A tryptophan on a helix, in a patch of hydrophobic and charged side chains, is the landmark of this site on the DUF1476 domain-containing protein from Rhodobacterales.

Target sequence: MTTFDDREAAYEAKFVHDAEMEFLAQASRNKHIAFWAAALLGMTAEEAVRYAKDIIRVDLEEGGEKAVLAKLMADLKGERTEERVRQLMGEFLVEARERASKGEIRSML

Starting nanobody (VHH): QLQLVESGGGLVQAGGSMRLSCAASRNIRYDVMGWHRQAPGKQRELVAKIDVTDTEYADSVKGRFTISRDNTKNTVYLQMNSLKVEDTAVYYCAAKSAYDGGYYWGQGTQVTVSS

Predicted structure:
């Protein structure tokens, strides 16, 4: 295999790895924001788990982060401002990306 | 696993002040933390709660009680001022975990307000 082919394979492997890390980070953010919202809404632990799965589904199937935010705002019914929810979503994403960069993905899921 | 241990309760005269502490066994930055109380013969009621962004209070304690959090010490506080006999209760620290969705409770600390 030539040095050129080796460099191409390395770039492709890094790209796949980075995409996997970002996907897991966004799933982790969605789980944690969902548990936070469920707590404010007084859900049982079982209800909170179902809510987290629904938030993850909304992210994947209905329009990503904007759809997640819209659902959270509808469900919270003014208990928190949109600005505060956006802020918290960002903080959870930063935390998730930091854990992903350290190879802590399984503990996040 | 999250363990919560309350301290700071005791006897205080009406009009006095008292500060309760709740030490957590891990970082609680993203959890929804709260103080609840249960007077004899009554149901446990929420007194105050704090999350990453906001605080909330029961109407009966607004302006008199303040919840706060020190994330570097993994500790939540309840500052209680202008205490009334009606504030007499066992006070419980509670957490709703942002990590597993579970609910965690401390053992409680007695607050007795004498007239």
């Amino acid at each position: 295999m030539t040095t050129f082919d080796d460099r191409e394979a390395a770039y492709e492997a890094k790209f796949v790895h980075d995409a996997e890390m970002e996907f897991l980070a966004q799933a982790s953010r969605n789980k944690h924001i969902a548990f936070w919202a469920a707590a404010l809404l007084g859900m049982t632990a079982e209800e909170a788990v179902r809510y987290a799965k629904d938030i993850i589904r909304v992210d994947l199937e209905e329009g990503g982060e904007k759809a997640v935010l819209a659902k959270l705002m509808a469900d919270l019914k003014g208990e928190r401002t949109e600005e505060r929810v956006r802020q918290l979503m960002g903080e959870f994403l930063v935390e998730a990306r930091e854990r992903a960069s350290k190879g802590e993905i399984r503990s996040m899921l | 696993q999250l363990q919560l241990v309350e301290s700071g309760g005791g006897l205080v005269q009406a009009g006095g002040s008292m500060r309760l502490s709740c030490a957590a066994s891990r970082n609680i930055r993203y959890d929804v933390m709260g103080w609840h109380r249960q007077a004899p013969g009554k149901q446990r009621e929420l007194v105050a709660k704090i999350d990453v962004t906001d605080t909330e209070y029961a109407d009966s304690v607004k302006g008199r009680f303040t919840i706060s959090r020190d994330n570097t010490k993994n500790t939540v506080y309840l500052q209680m001022n202008s205490l009334k006999v009606e504030d007499t209760a066992v006070y419980y620290c509670a957490a709703k975990s942002a990590y597993d969705g579970g609910y965690y409770w401390g053992q409680g600390t007695q607050v007795t307000v004498s007239s």

All structures and changes in binding here are computed, and none is confirmed by measurement. Numbering runs sequentially along each chain, not by an antibody scheme. Swaps are always in the nanobody, and each mutant is compared with the reference, the best design so far.

## Asp51→Phe

With Asp51→Phe in CDR2, the predicted interaction loses strength against the starting reference. An aromatic ring replaces a small acid, but neither design docks reliably, so no contact can be blamed.

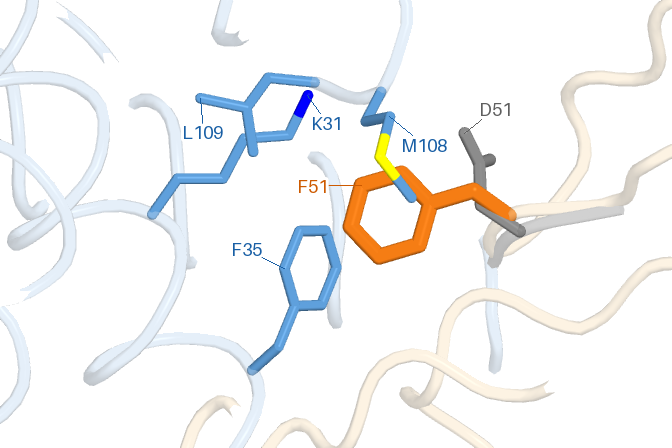
Asp51→Phe, old side chain gray and new orange, with the old binder overlaid on the new pose and target Lys31, Phe35, Met108 and Leu109 in blue. Here and below, any dashes link polar atoms that lie close in one sampled model; the text counts only contacts that most of the models share.

## Asp54→Arg and Ala98→Val

On this prediction, Asp54→Arg in CDR2 with Ala98→Val in CDR3 would make binding weaker. One swap reverses a charge and the other adds bulk. Their effects cannot be separated, and the pose remains uncertain.

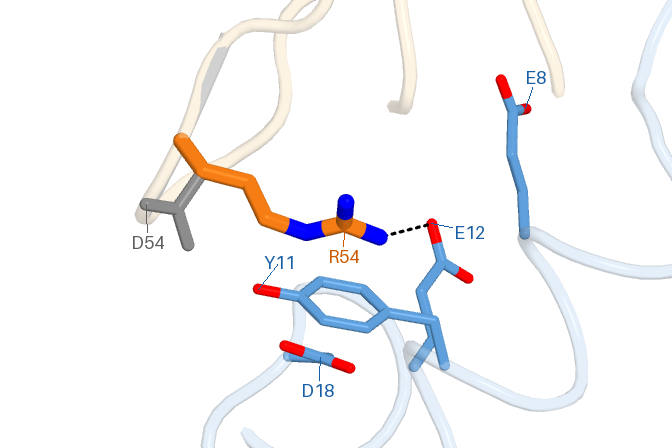
Asp54→Arg, with the old binder overlaid on the new pose, beside target Glu8, Tyr11, Glu12 and Asp18.

## Val32→Tyr

With Val32→Tyr in CDR1, affinity is expected to decrease. Tyrosine may be too large here, though there is no dependable structure to check this against.

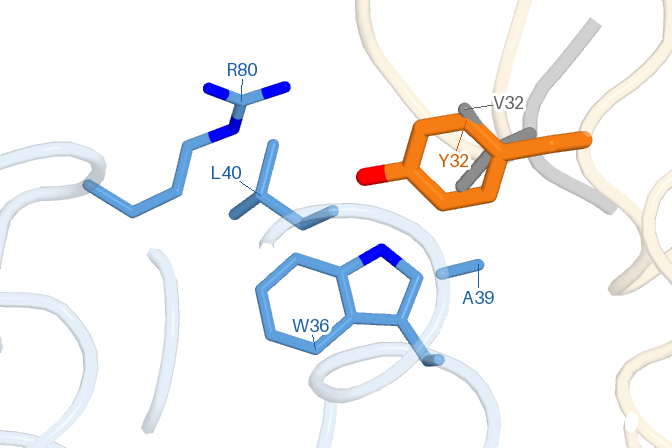
Val32→Tyr with target Trp36, Ala39, Leu40 and Arg80.

## Asp100→Gly

The Asp100→Gly mutant makes a weaker modelled interaction than the reference. Glycine removes a charge and can loosen CDR3, but the unsettled pose leaves the cause open.

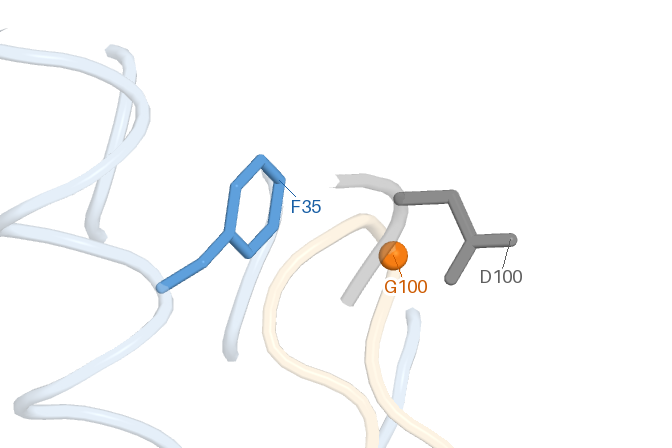
Asp100→Gly beside target Phe35.

## Asp51→Glu

Asp51→Glu is predicted to weaken binding. The acid grows by one methylene, so keeping the charge is not enough in this background. No trustworthy contacts show why.

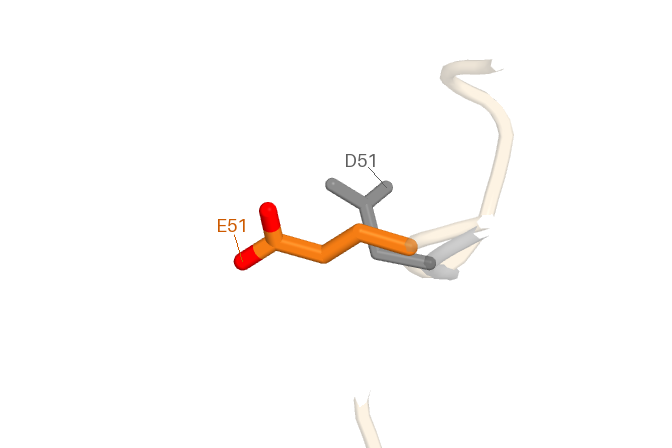
Asp51→Glu, with the old binder overlaid on the new pose and no target residue close enough to draw.

## Asp51→Trp

After Asp51→Trp, computed affinity decreases. As with phenylalanine, trading the acid for a large ring leaves the nanobody without a clear placement.

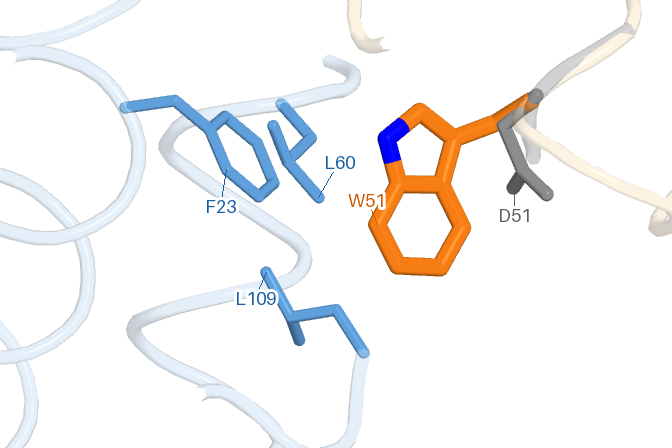
Asp51→Trp, with the old binder overlaid on the new pose, near target Phe23, Leu60 and Leu109.

## Asp54→Tyr

With Asp54→Tyr, the modelled interaction loses strength. Both mutants that remove this acid fare worse, which hints that it is useful, although neither docks convincingly.

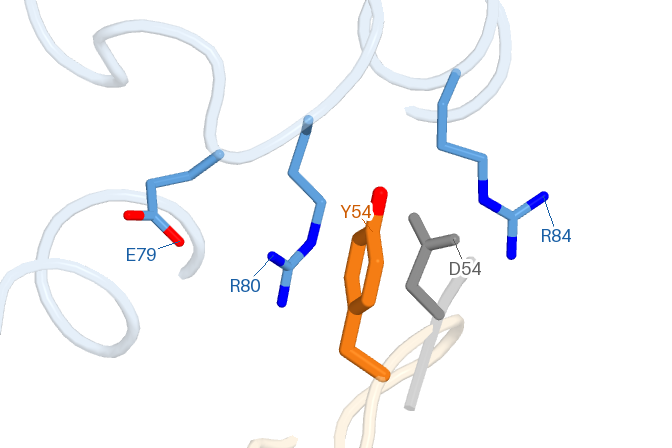
Asp54→Tyr with target Glu79, Arg80 and Arg84.

## Asp51→Tyr and Ala98→Ser

On this prediction, Asp51→Tyr with Ala98→Ser would weaken binding. CDR2 again trades an acid for a ring, while CDR3 gains a hydroxyl. The placement is unreliable, and either swap could be responsible.

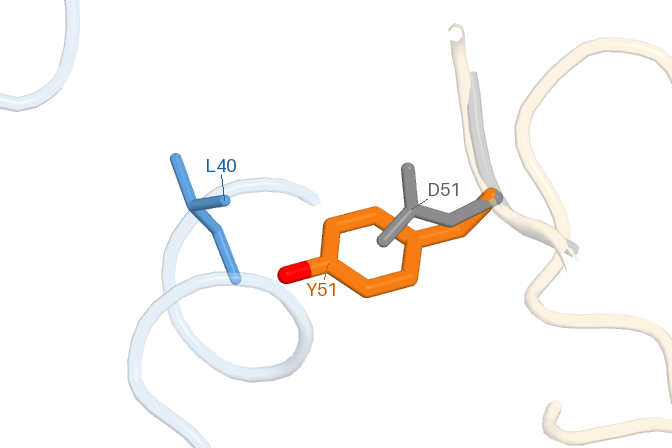
Asp51→Tyr, with the old binder overlaid on the new pose, beside target Leu40.

## Asp51→Ser

With Asp51→Ser, affinity is expected to fall. Serine is small, so bulk alone is unlikely to explain the losses at position 51. The pose is still unresolved, and the starting design remains the reference.

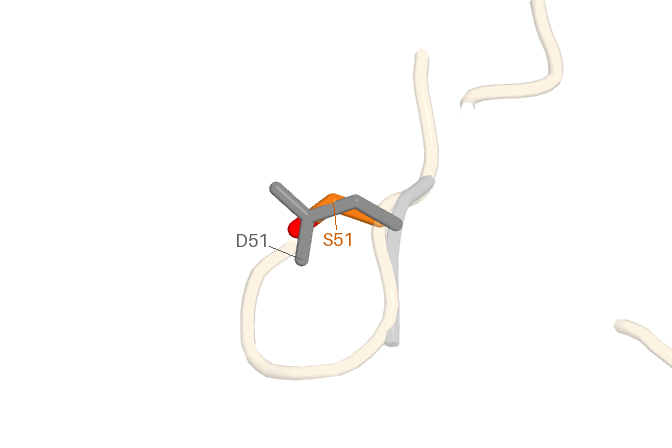
Asp51→Ser, with the old binder overlaid on the new pose and no target residue within drawing range.

## Tyr99→Trp

With Tyr99→Trp in CDR3, the predicted interaction gains strength. The nanobody now takes a well-defined pose, with Trp99 resting against target His32 and Glu95. The broader indole ring plausibly covers these helical side chains better than tyrosine can. This mutant becomes the reference.

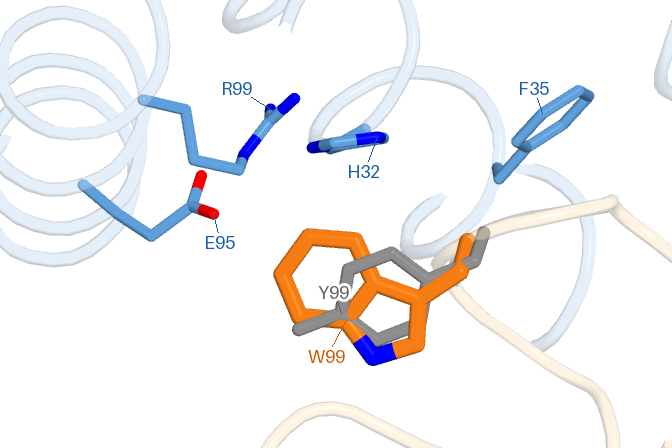
Tyr99→Trp with target His32, Phe35, Glu95 and Arg99.

## Arg29→Gly and Thr53→Glu

Arg29→Gly in CDR1 with Thr53→Glu in CDR2 is predicted to make binding far weaker. In the reference, Arg29 forms a salt bridge with target Glu91, while Thr53 hydrogen-bonds to target Arg80 and lies against target Arg84. The mutant no longer docks reliably.

Glycine cannot keep the salt bridge, and glutamate may fit poorly despite the nearby arginines. Either swap, or both, could cause the loss.

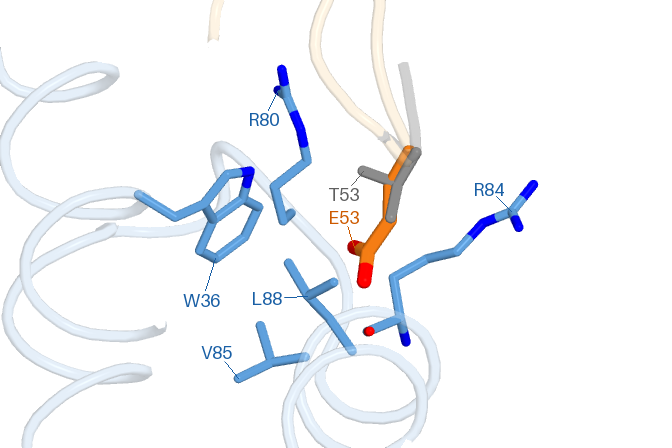
Thr53→Glu, overlaid on the earlier pose, with target Trp36, Arg80, Arg84, Val85 and Leu88.

## Val52→Gly

With Val52→Gly in CDR2, predicted affinity increases greatly. Valine sits against target Leu88, whereas glycine only grazes target Arg84. The gain appears next door, where the binder's Asp51 acquires a hydrogen bond to target Trp36 and a salt bridge with target Arg84.

Glycine's small size and backbone freedom probably let the loop bring its acid to these partners. Giving up one contact can pay when a neighbour makes better ones. The reference now carries Gly52 and Trp99.

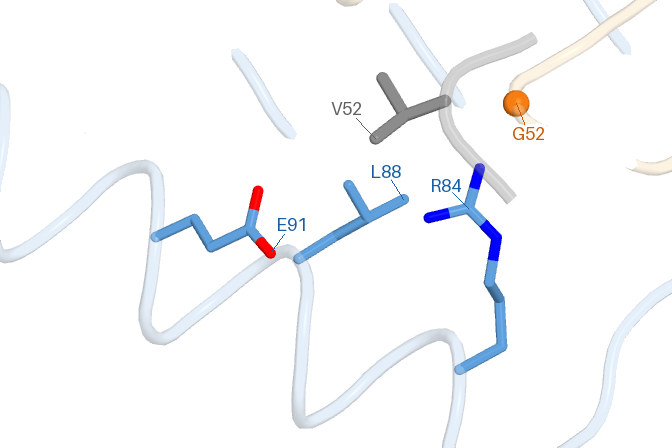
Val52→Gly with target Arg84, Leu88 and Glu91.

## Val32→Leu and Asp51→Glu

With Val32→Leu and Asp51→Glu, the modelled interaction gains strength over the reference. Val32 touches target Ala39 and Leu40, and Leu32 keeps only Ala39. Glu51 retains the aspartate's contacts with the target: a hydrogen bond to Trp36, packing against Trp36 and Leu40, and salt bridges with Arg80 and Arg84. Elsewhere, the binder's Ala98 now meets target Trp36, while its Lys96 loses a hydrogen bond to the backbone of target Ala39.

These shifts do not clearly explain the gain. Asp51→Glu alone fares worse in the starting design, so either its effect depends on the background or Leu32 outweighs it. Both swaps join the reference.

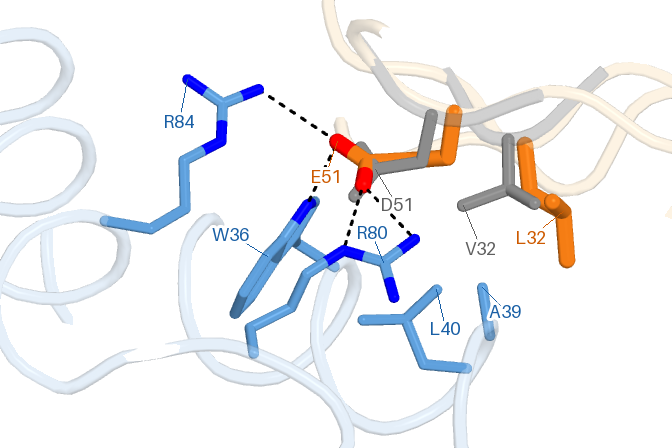
Asp51→Glu and Val32→Leu with target Trp36, Ala39, Leu40, Arg80 and Arg84.

## Gly101→Tyr

On this prediction, Gly101→Tyr in CDR3 would leave binding about the same. Glycine only brushes target Phe35, Ala45 and Ala48. Tyrosine lies against all three and also against target Ala38, Ala39 and Met43, hydrogen-bonding to the backbone of the latter three.

Meanwhile, the binder's Arg69 comes close to target Arg84. That repulsion, or the cost of burying polar groups, may cancel the added contacts. The reference keeps glycine.

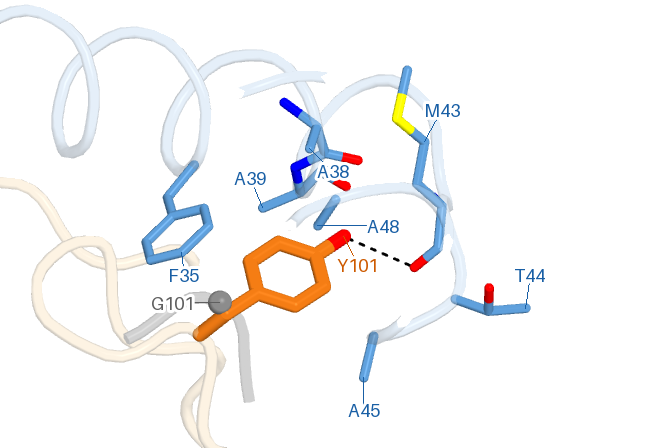
Gly101→Tyr with target Phe35, Ala38, Ala39, Met43, Ala45 and Ala48.

## Asp100→Asn and Gly101→Ala

With Asp100→Asn and Gly101→Ala, affinity is expected to stay roughly put. Position 100 skims target Phe35 as either acid or amide, and Ala101 meets that ring more fully than glycine does. Extra contact here again seems to add little, and neither swap is kept.

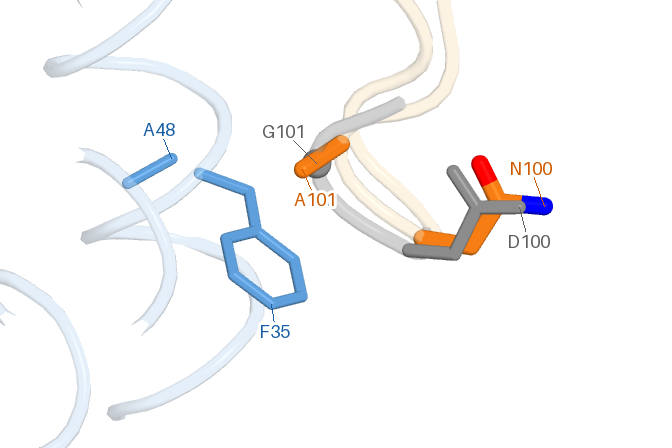
Gly101→Ala and Asp100→Asn with target Phe35 and Ala48.

## Lys96→Glu

With Lys96→Glu in CDR3, the predicted interaction loses a great deal of strength. Lysine rests against target Ala39, and the mutant has no dependable pose. That modest contact does not explain so large a loss. The charge reversal may disturb the loop's shape or the wider electrostatics. Lysine stays.

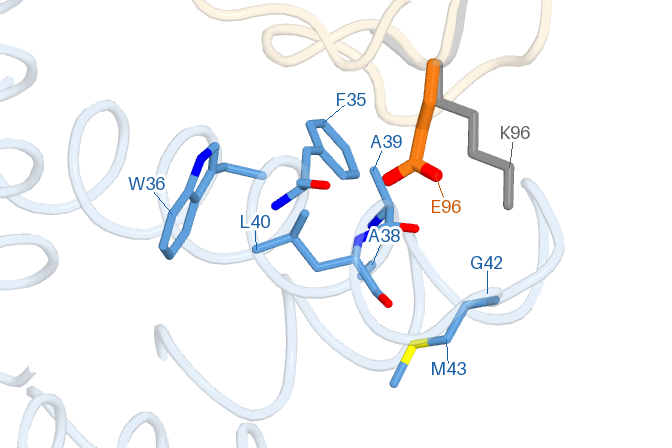
Lys96→Glu, overlaid on the earlier pose, with target Phe35, Trp36, Ala39 and Leu40.

## Tyr30→Arg and Glu51→Leu

Tyr30→Arg in CDR1 with Glu51→Leu is predicted to make binding far weaker. In the reference, Tyr30 lies against target Leu88, Glu91 and Phe92 and hydrogen-bonds to Glu91, while Glu51 engages target Trp36, Leu40, Arg80 and Arg84. The mutant loses its defined placement.

Leucine can make none of the acid's polar bonds, and arginine probably suits the hydrophobic patch less well than a ring. The share of each is unknown, and neither is kept.

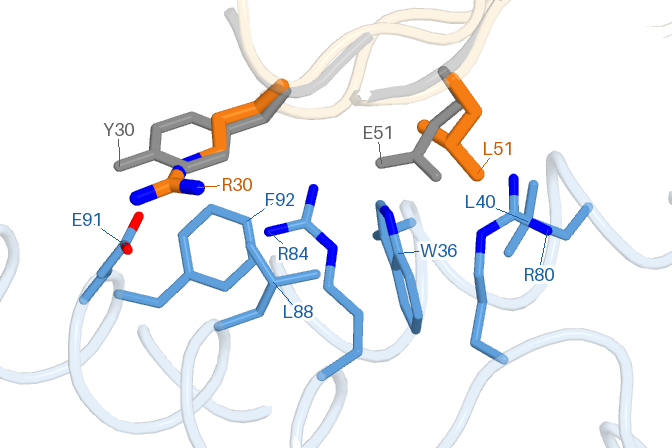
Tyr30→Arg and Glu51→Leu, overlaid on the earlier pose, with target Trp36, Leu40, Arg80, Arg84, Leu88, Glu91 and Phe92.

## What the predictions favor

The best design carries Val32→Leu, Asp51→Glu, Val52→Gly and Tyr99→Trp. It has a confidently modelled interface and is predicted to bind far better than the start.

Final nanobody: QLQLVESGGGLVQAGGSMRLSCAASRNIRYDLMGWHRQAPGKQRELVAKIEGTDTEYADSVKGRFTISRDNTKNTVYLQMNSLKVEDTAVYYCAAKSAWDGGYYWGQGTQVTVSS

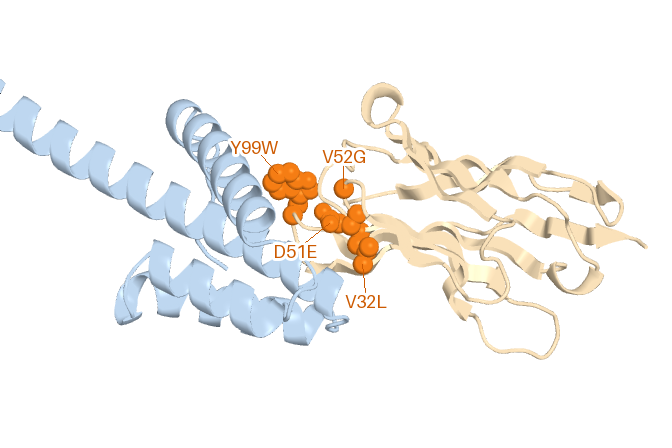
The whole final complex, target pale blue and binder pale orange, with side chains that differ from the start as orange spheres.

The predictions favor an acid at binder position 51, reaching target Trp36, Arg80 and Arg84, with glycine beside it at 52. Two more charge pairs support it: binder Asp54 with target Arg80, and binder Arg29 with target Glu91.

Aromatic rings suit the helical surface, with Tyr30 on target Leu88, Glu91 and Phe92, and Trp99 on target His32, Phe92 and Glu95. Smaller contacts come from Leu32 and Lys96 on target Ala39, and from Ala98 on target Trp36. The binder's Glu56 remains near target Glu79, a possible repulsion that no mutant tests.

Enlarging position 101 brings no predicted gain. The predictions argue against an acid at 96 and against the paired swaps that remove Arg29 with Thr53, or Tyr30 with Glu51. On the weaker evidence of uncertain poses, they also disfavor aromatic rings at 32, 51 and 54.